# Fitting a minibinder to the strand edge of a PaaI family thioesterase

An exposed beta strand offers backbone hydrogen bonds that almost any sequence could satisfy, so a binder must rely on its side chains for specificity. On this target, a PaaI family thioesterase, the surface around the strand mixes small hydrophobic groups, aromatic rings and charges of both signs. The problem is to cover the greasy parts without burying polar groups that have no partner.

The target sequence: MTQPDRAPEANPPSPWRVHAQSGLMGTLGPLMSRREPGGWAYAIELRDEHLNRAGMVHGGTLAALMDHALSTIAWDRAGRLPCVTVQLNMNFLGPSRAGQLLVARGRVDHESGSLIFLGGSLHADDVLVGSAQAIMKRLKARDPDGA

The starting minibinder, 91 residues long: HSDEERVERERRRMKNSDGKEVEVTITTRIRTDDDGNVEGDIEVESDELDESEIRYQLLQTAQRHANKLGIDALVEVEGNRLRMVRSDDDQ

In silico complex, binder last:
Amino acid sequence: MTQPDRAPEANPPSPWRVHAQSGLMGTLGPLMSRREPGGWAYAIELRDEHLNRAGMVHGGTLAALMDHALSTIAWDRAGRLPCVTVQLNMNFLGPSRAGQLLVARGRVDHESGSLIFLGGSLHADDVLVGSAQAIMKRLKARDPDGA
Amino acid sequence: HSDEERVERERRRMKNSDGKEVEVTITTRIRTDDDGNVEGDIEVESDELDESEIRYQLLQTAQRHANKLGIDALVEVEGNRLRMVRSDDDQ
């Protein structure tokens, strides 16, 4: 009988992947993702281009990464059907700065009809800097039989 | 087996985090095979970029090549070097 591991390091996450990406996330990126024991994580490196006039990381930068992460999680849950953001509520819980790795994580909390309810978190260099709740709407699939 | 290797070397002028103009050399080596496997190495050389700026240049260069190749890439960054391989995951 092997002894159970005591408080072992979590299974190491997969390496980061850099995505072929254009549009907003390509501009804010490079966008990265990886599989972790708790699900997918999505990340960007924070840079001076992400700052507001006051030299703080722009809340829009945080919101953009959070929206991407939760939208992708919802999309996968929805059978790879398109989803649109109905609501994204952001809490900005702490400072972040250029040079840090910003990581978004999320989970599906509930589904009801075409609505998918999600929670999410943002960490900068493993320090919690934000949280979110979102509602995504699954768009109707076209009937494959064309009826 | 048939491998193709491409090497790209680029020199850029940019401002570092202190606002100084610096010269940066980026060397990229990409190997592809007939099965669509991709292996890449990127190196950033500069005396005047800090660690996070070097990491960004590596990742941005990896994204640029991933875009050209139409792939996602698993990446590993160590110091001023990045290794990349094709990933089939799309999430």

Nothing here is measured: every structure and every outcome is computed. Each candidate is made from the best design so far and compared with it, and mutated positions always belong to the binder.

## The paired strand and the tail

At the start, binder residues A73 and V75 pair with the backbone of target V18 and W16. A binder helix lies across target P30, and the binder's C-terminal tail reaches target W40.

The first candidate changes D to N at position 72 and V to I at position 75. Against the starting design, its predicted binding is better. Binder N72 gives up the aspartate's hydrogen bond to target H19 but keeps the one to the backbone of A20. Binder I75 preserves the strand pairing, and its larger side chain touches target W16 as well as V18. Added hydrophobic contact may help, though the mutations' effects cannot be separated. Both carry forward.

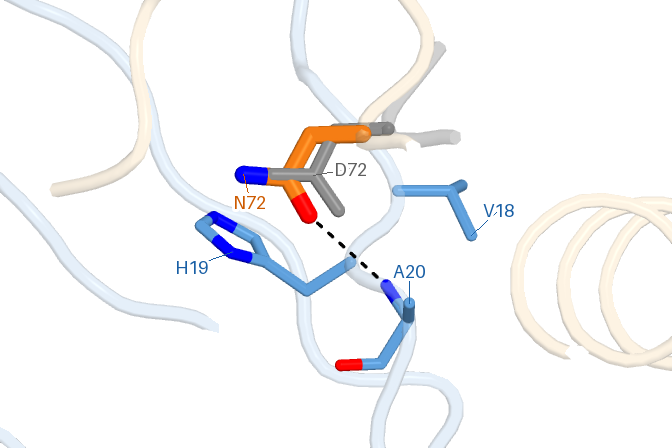
D to N at position 72, with the old side chain gray, the new one orange, and target V18, H19 and A20 blue. In every panel, a dashed line is a polar contact in that particular model; the text goes by what most predictions agree on, which may be fewer bonds.

If N to D at position 72 and Q to F at position 91 are introduced, binding is expected to weaken. Binder D72 recovers its hydrogen bond to target H19. Binder F91 nestles among target R17, H19, W40, Y42 and T72, but lacks Q91's hydrogen bonds and its contact with target D76. Broader packing may be a poor trade for those polar interactions. Neither mutation is kept.

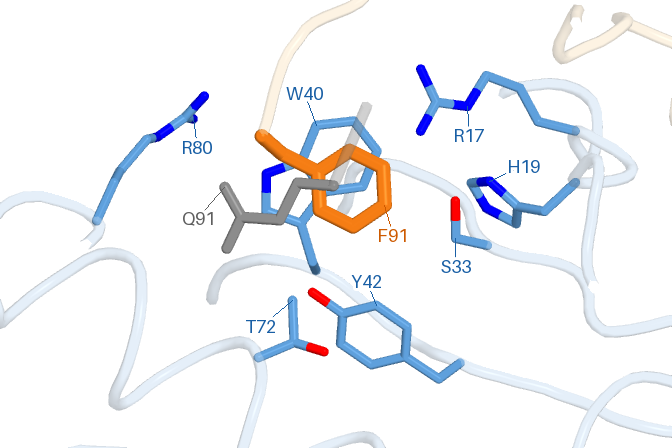
Q to F at position 91, with target residues including R17, H19, W40 and Y42.

With L to V at position 59 and A to I at position 73, predicted binding is severely impaired. Binder L59 normally rests on target P30, M32 and E45, while binder A73 pairs with target V18. The variant cannot be placed reliably on the target, so no new contacts explain the loss, and it is dropped.

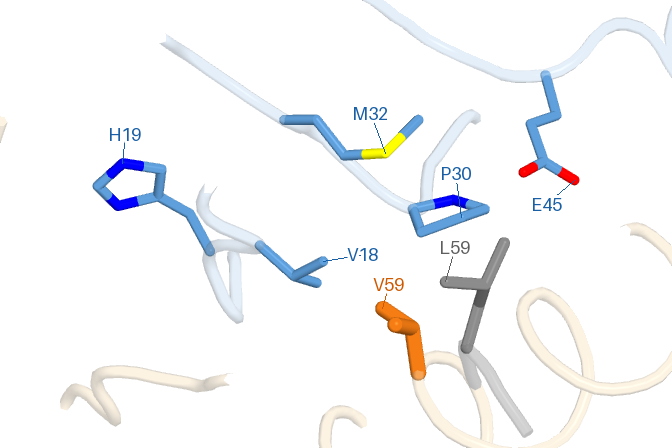
L to V at position 59, with target residues including P30, M32 and E45.

The variant with A to V at position 66, N to K at position 72 and Q to S at position 91 is predicted to bind far less tightly than the best design so far. Binder V66 reaches target V18, but K72 puts a positive charge beside target R17, which loses its salt bridge to binder D89. Binder S91 still touches target W40 but no longer D76. Repulsion and reduced tail contact are plausible causes, and all three mutations are discarded.

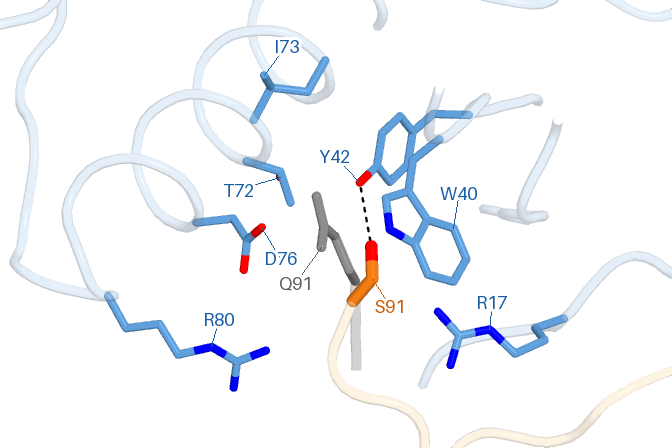
Q to S at position 91, with target residues including R17, W40 and D76.

Next come I to W at position 71 and Q to R at position 91. The computed verdict is better binding. Binder W71 only grazes target A20, losing a backbone hydrogen bond there. Binder R91 keeps the packing against target W40 and D76 and adds a salt bridge to D76, despite the like charge of target R80 nearby. Arginine can lie along an aromatic ring while pairing with a carboxylate, which may explain the gain. Both mutations carry forward.

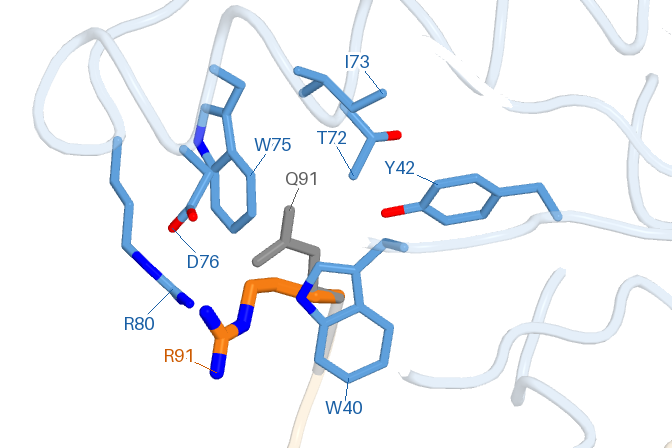
Q to R at position 91, with target residues including W40, D76 and R80.

## The strand's side chains and the neighbouring helix

If the binder takes Q to D at position 60 and I to L at position 75, binding is predicted to weaken sharply. Either residue at position 60 merely brushes target P30. Binder L75 keeps the backbone bond to target W16, but its packing moves from target W16 and V18 to R17 and V18. These modest changes do not explain so large a loss, although aspartate is generally a poor helix former. The candidate is set aside.

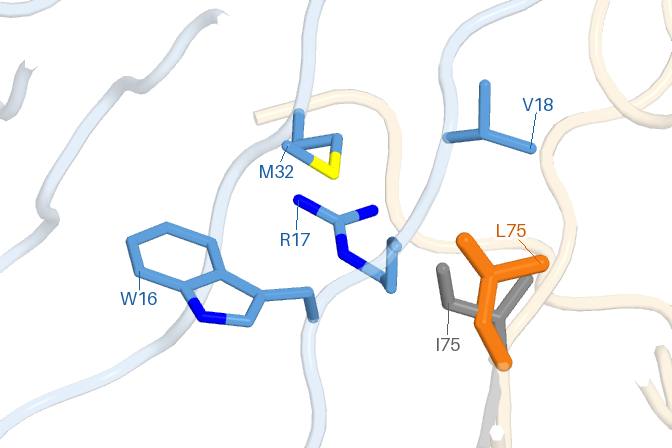
I to L at position 75, with target W16, R17, V18 and M32.

Modelled binding under L to M at position 74 and I to V at position 75 is impaired. Both new residues keep their predecessors' partners: target P15 and R17 for M74, and target W16 and V18 for V75. Binder N72 loses contact with target R17 while binder Q63 gains contacts, leaving no clear cause. The best design so far stands.

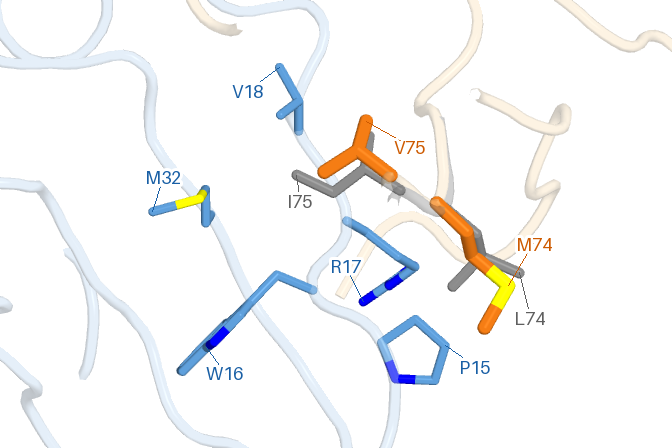
I to V at position 75 and L to M at position 74, with target residues including P15, W16, R17 and V18.

Taken as a whole, the variant with Y to D at position 56, W to I at position 71 and I to L at position 75 is predicted to bind more tightly. The binder shifts on the target. Its L75 now pairs with target V18 instead of W16 and lies against V18, H19 and A20, while its I71 skims target A20, Q21 and S22. Binder D56 abandons the tyrosine's contacts with target P30 and R47, binder L59 loosens its hold, and binder Q63 settles onto target A20, Q21 and G26.

Leucine at position 75 has now appeared in both a loss and a gain, so its value probably depends on context. Removing the tyrosine may free the strand to slide, but no variant isolates that effect. All three mutations carry forward.

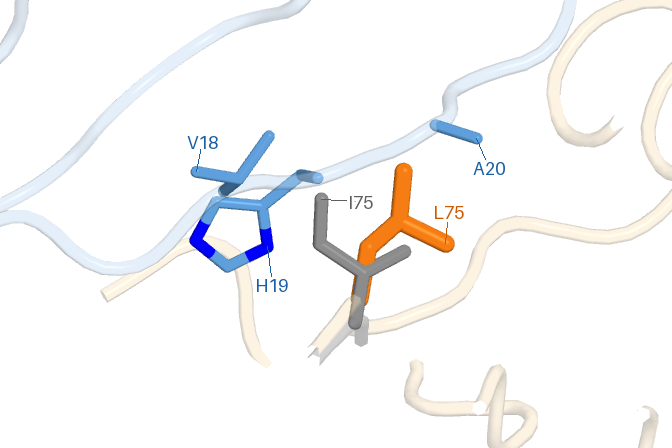
I to L at position 75, with the old binder laid onto the new pose beside target V18, H19 and A20.

## The tail and the helix face

Another candidate combines Q to T at position 63, L to I at position 75 and R to Y at position 91. Relative to the best design so far, predicted binding is far worse. The shorter binder T63 touches target G26 but loses A20 and the hydrogen bond to the Q21 backbone. Binder I75 also loses target A20, and binder Y91 leaves target W40 and D76, making only a backbone bond to target H68. Any of these losses could matter, and nothing is kept.

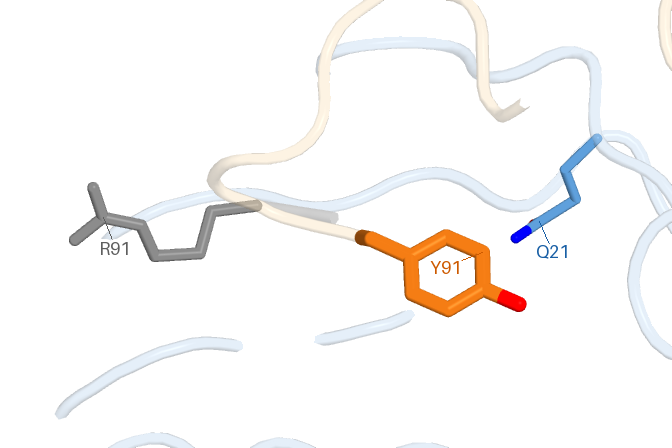
R to Y at position 91, with the old binder laid onto the new pose and target Q21 drawn.

If D to G at position 89 and R to Y at position 91 are introduced, binding is expected to fall steeply. Glycine removes binder D89's packing against target W75 and its salt bridge to target R80. Binder Y91 finds target Y42 and T72 but cannot replace the salt bridge to D76. This suggests that the tail's charge pairing matters, and the pair is rejected.

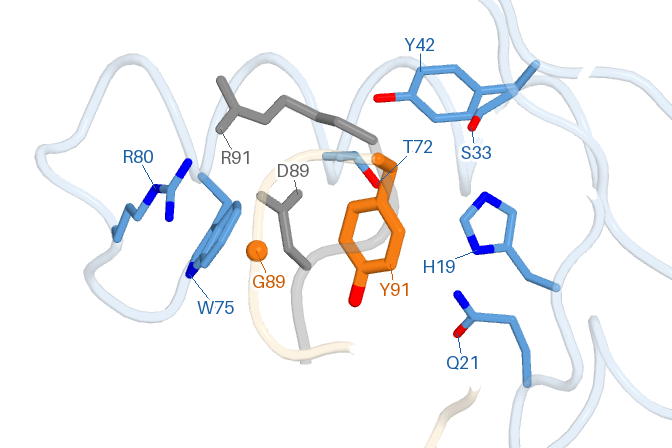
R to Y at position 91 and D to G at position 89, with target residues including Y42, T72, W75 and R80.

Predicted binding under L to R at position 59 and Q to I at position 63 is greatly impaired. Binder R59 leans on target V18, which the leucine only grazes. Binder I63 covers target A20, G26 and P30, but has no amide to bond with the target's Q21 backbone. Losing that bond, or bringing a charge to a hydrophobic patch, may outweigh the extra packing. Neither mutation stays.

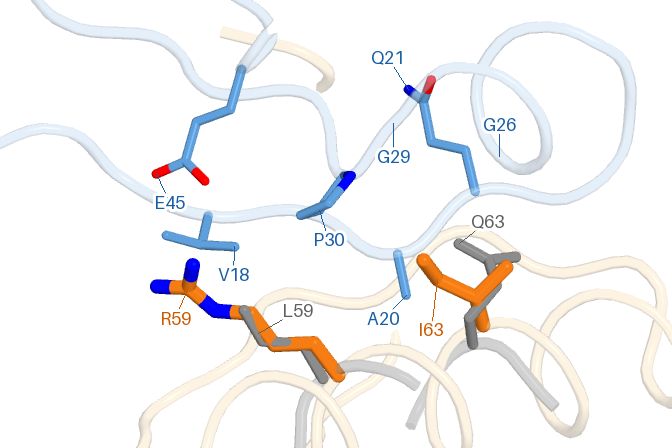
Q to I at position 63 and L to R at position 59, with target residues including V18, A20, Q21 and G26.

## The loop and the strand it leads into

The variant with A to Y at position 66 and N to L at position 72 is expected to bind far less tightly. Binder A66 sits just beside target A20, where a tyrosine might not fit, and leucine cannot reproduce binder N72's side-chain hydrogen bonding to target S22. Both explanations are tentative, because the modelled complex is unreliable. The candidate is dropped.

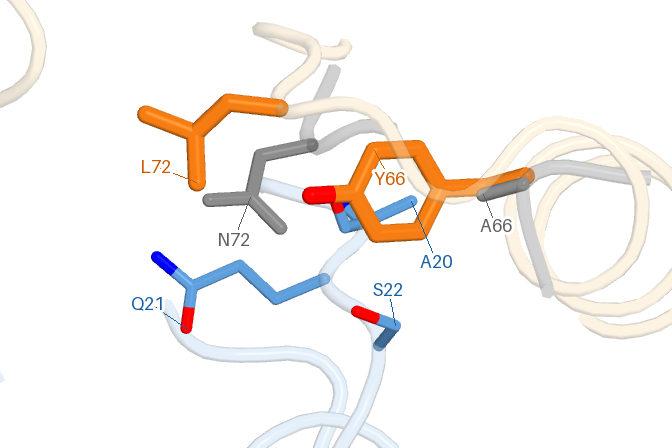
N to L at position 72 and A to Y at position 66, with target A20, Q21 and S22.

For L to I at position 59 and I to F at position 71, predicted binding comes out about the same. Binder I59 makes firmer contact with target P30, while binder F71, like the isoleucine before it, only skims target A20, Q21 and S22. These peripheral positions seem to tolerate this hydrophobic exchange. The best design so far is unchanged.

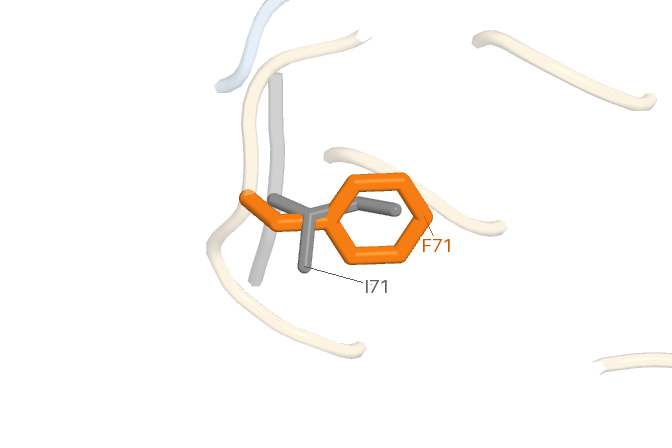
I to F at position 71, with no target residue close enough to be drawn.

If I to N at position 71, A to I at position 73 and R to E at position 91 go in together, binding is predicted to weaken greatly. Binder N71 gains a backbone bond to target S22, and binder I73 keeps the alanine's pairing with target A20. Binder E91, however, loses the salt bridge to target D76 and hardly touches W40. The charge reversal is a likely contributor, though contacts also disappear at binder Q63, N72 and D89. None of the mutations is kept.

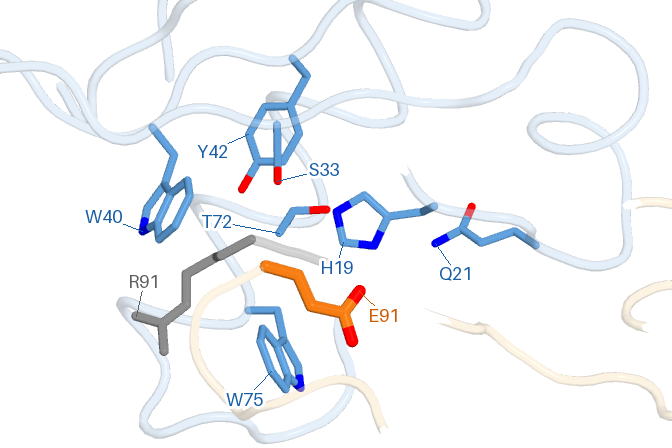
R to E at position 91, with target residues including Q21, S33 and W40.

With L to K at position 74 and L to Y at position 75, computed binding is badly impaired. The binder's leucines cover the target strand from R17 to A20. Lysine might be repelled by target R17 and tyrosine might be too bulky, but there is no trustworthy model of the complex to check either idea. Both leucines stay.

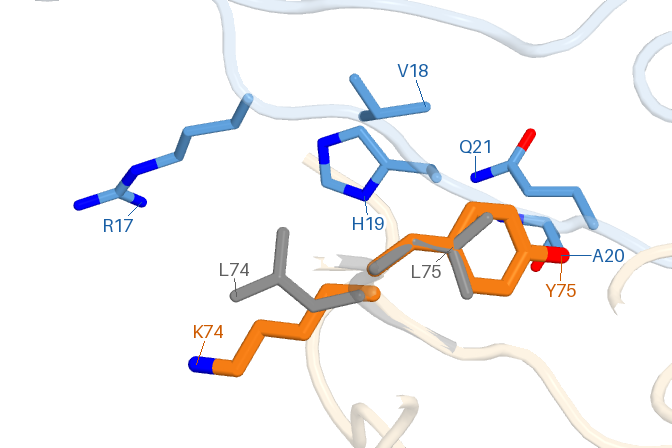
L to Y at position 75 and L to K at position 74, laid onto the earlier design's pose beside target R17 through Q21.

The variant with I to N at position 71 and D to Y at position 88 is predicted to bind much less tightly. Binder N71 gains a hydrogen bond to target S22, but binder N72 loses its bond to that residue's backbone. Binder Y88 exchanges a glancing contact with target W75 for one with R80, and binder Q63 and D89 lose packing. The new hydrogen bond may come at its neighbours' expense, and the candidate is discarded.

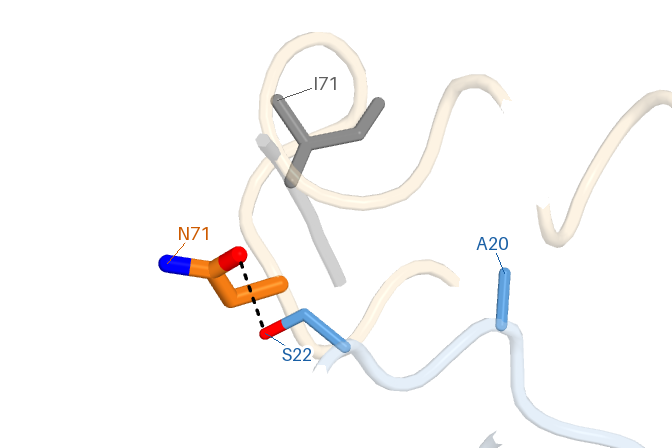
I to N at position 71, with target A20 and S22.

For N to S at position 72 and L to S at position 74, the prediction is far worse binding than the best design so far. Binder S72 still touches target Q21 but loses the hydrogen bonds to S22, and binder S74 loses the leucine's packing against target R17 and H19. The tail also sheds contacts with target S33, W75 and D76. Serine may be too short at one or both positions, and neither mutation is kept.

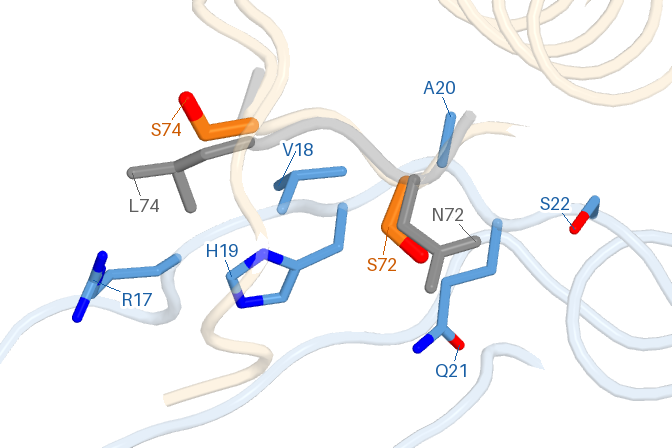
N to S at position 72 and L to S at position 74, with target R17 through S22.

## The whole interface

The overall best design comes from the eighth candidate and is predicted to bind far better than the start, with a confidently modelled interface. Its net mutations are Y to D at position 56, D to N at position 72, V to L at position 75 and Q to R at position 91.

Its sequence: HSDEERVERERRRMKNSDGKEVEVTITTRIRTDDDGNVEGDIEVESDELDESEIRDQLLQTAQRHANKLGINALLEVEGNRLRMVRSDDDR

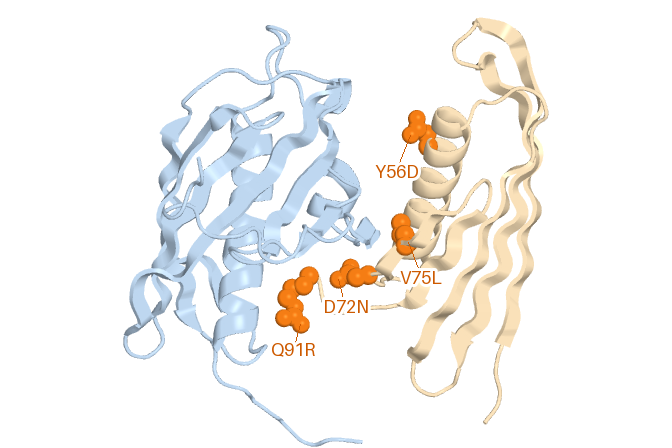
The final complex, with the target pale blue, the binder pale orange and side chains that differ from the start as orange spheres.

Because every candidate combines mutations, preferences at single positions remain inferences. The predictions favor a binder strand whose A73 and L75 pair with target A20 and V18, with leucines at positions 74 and 75 covering the target strand. Beside it, they favor amides: Q63 to reach the backbone of target Q21, and N72 to hydrogen-bond with target S22. In the tail they favor complementary charges, with D89 facing target R80 and R91 lying against target W40 while pairing with D76. Between them, binder D90 hydrogen-bonds to target H19, Q21 and H68.

The predictions disfavor designs that remove or reverse the tail's paired charges, swap those amides for shorter or purely hydrophobic side chains, enlarge the alanines at positions 66 and 73, or put lysine or serine at position 74. Extra packing is not expected to be enough when it costs a well-placed polar interaction.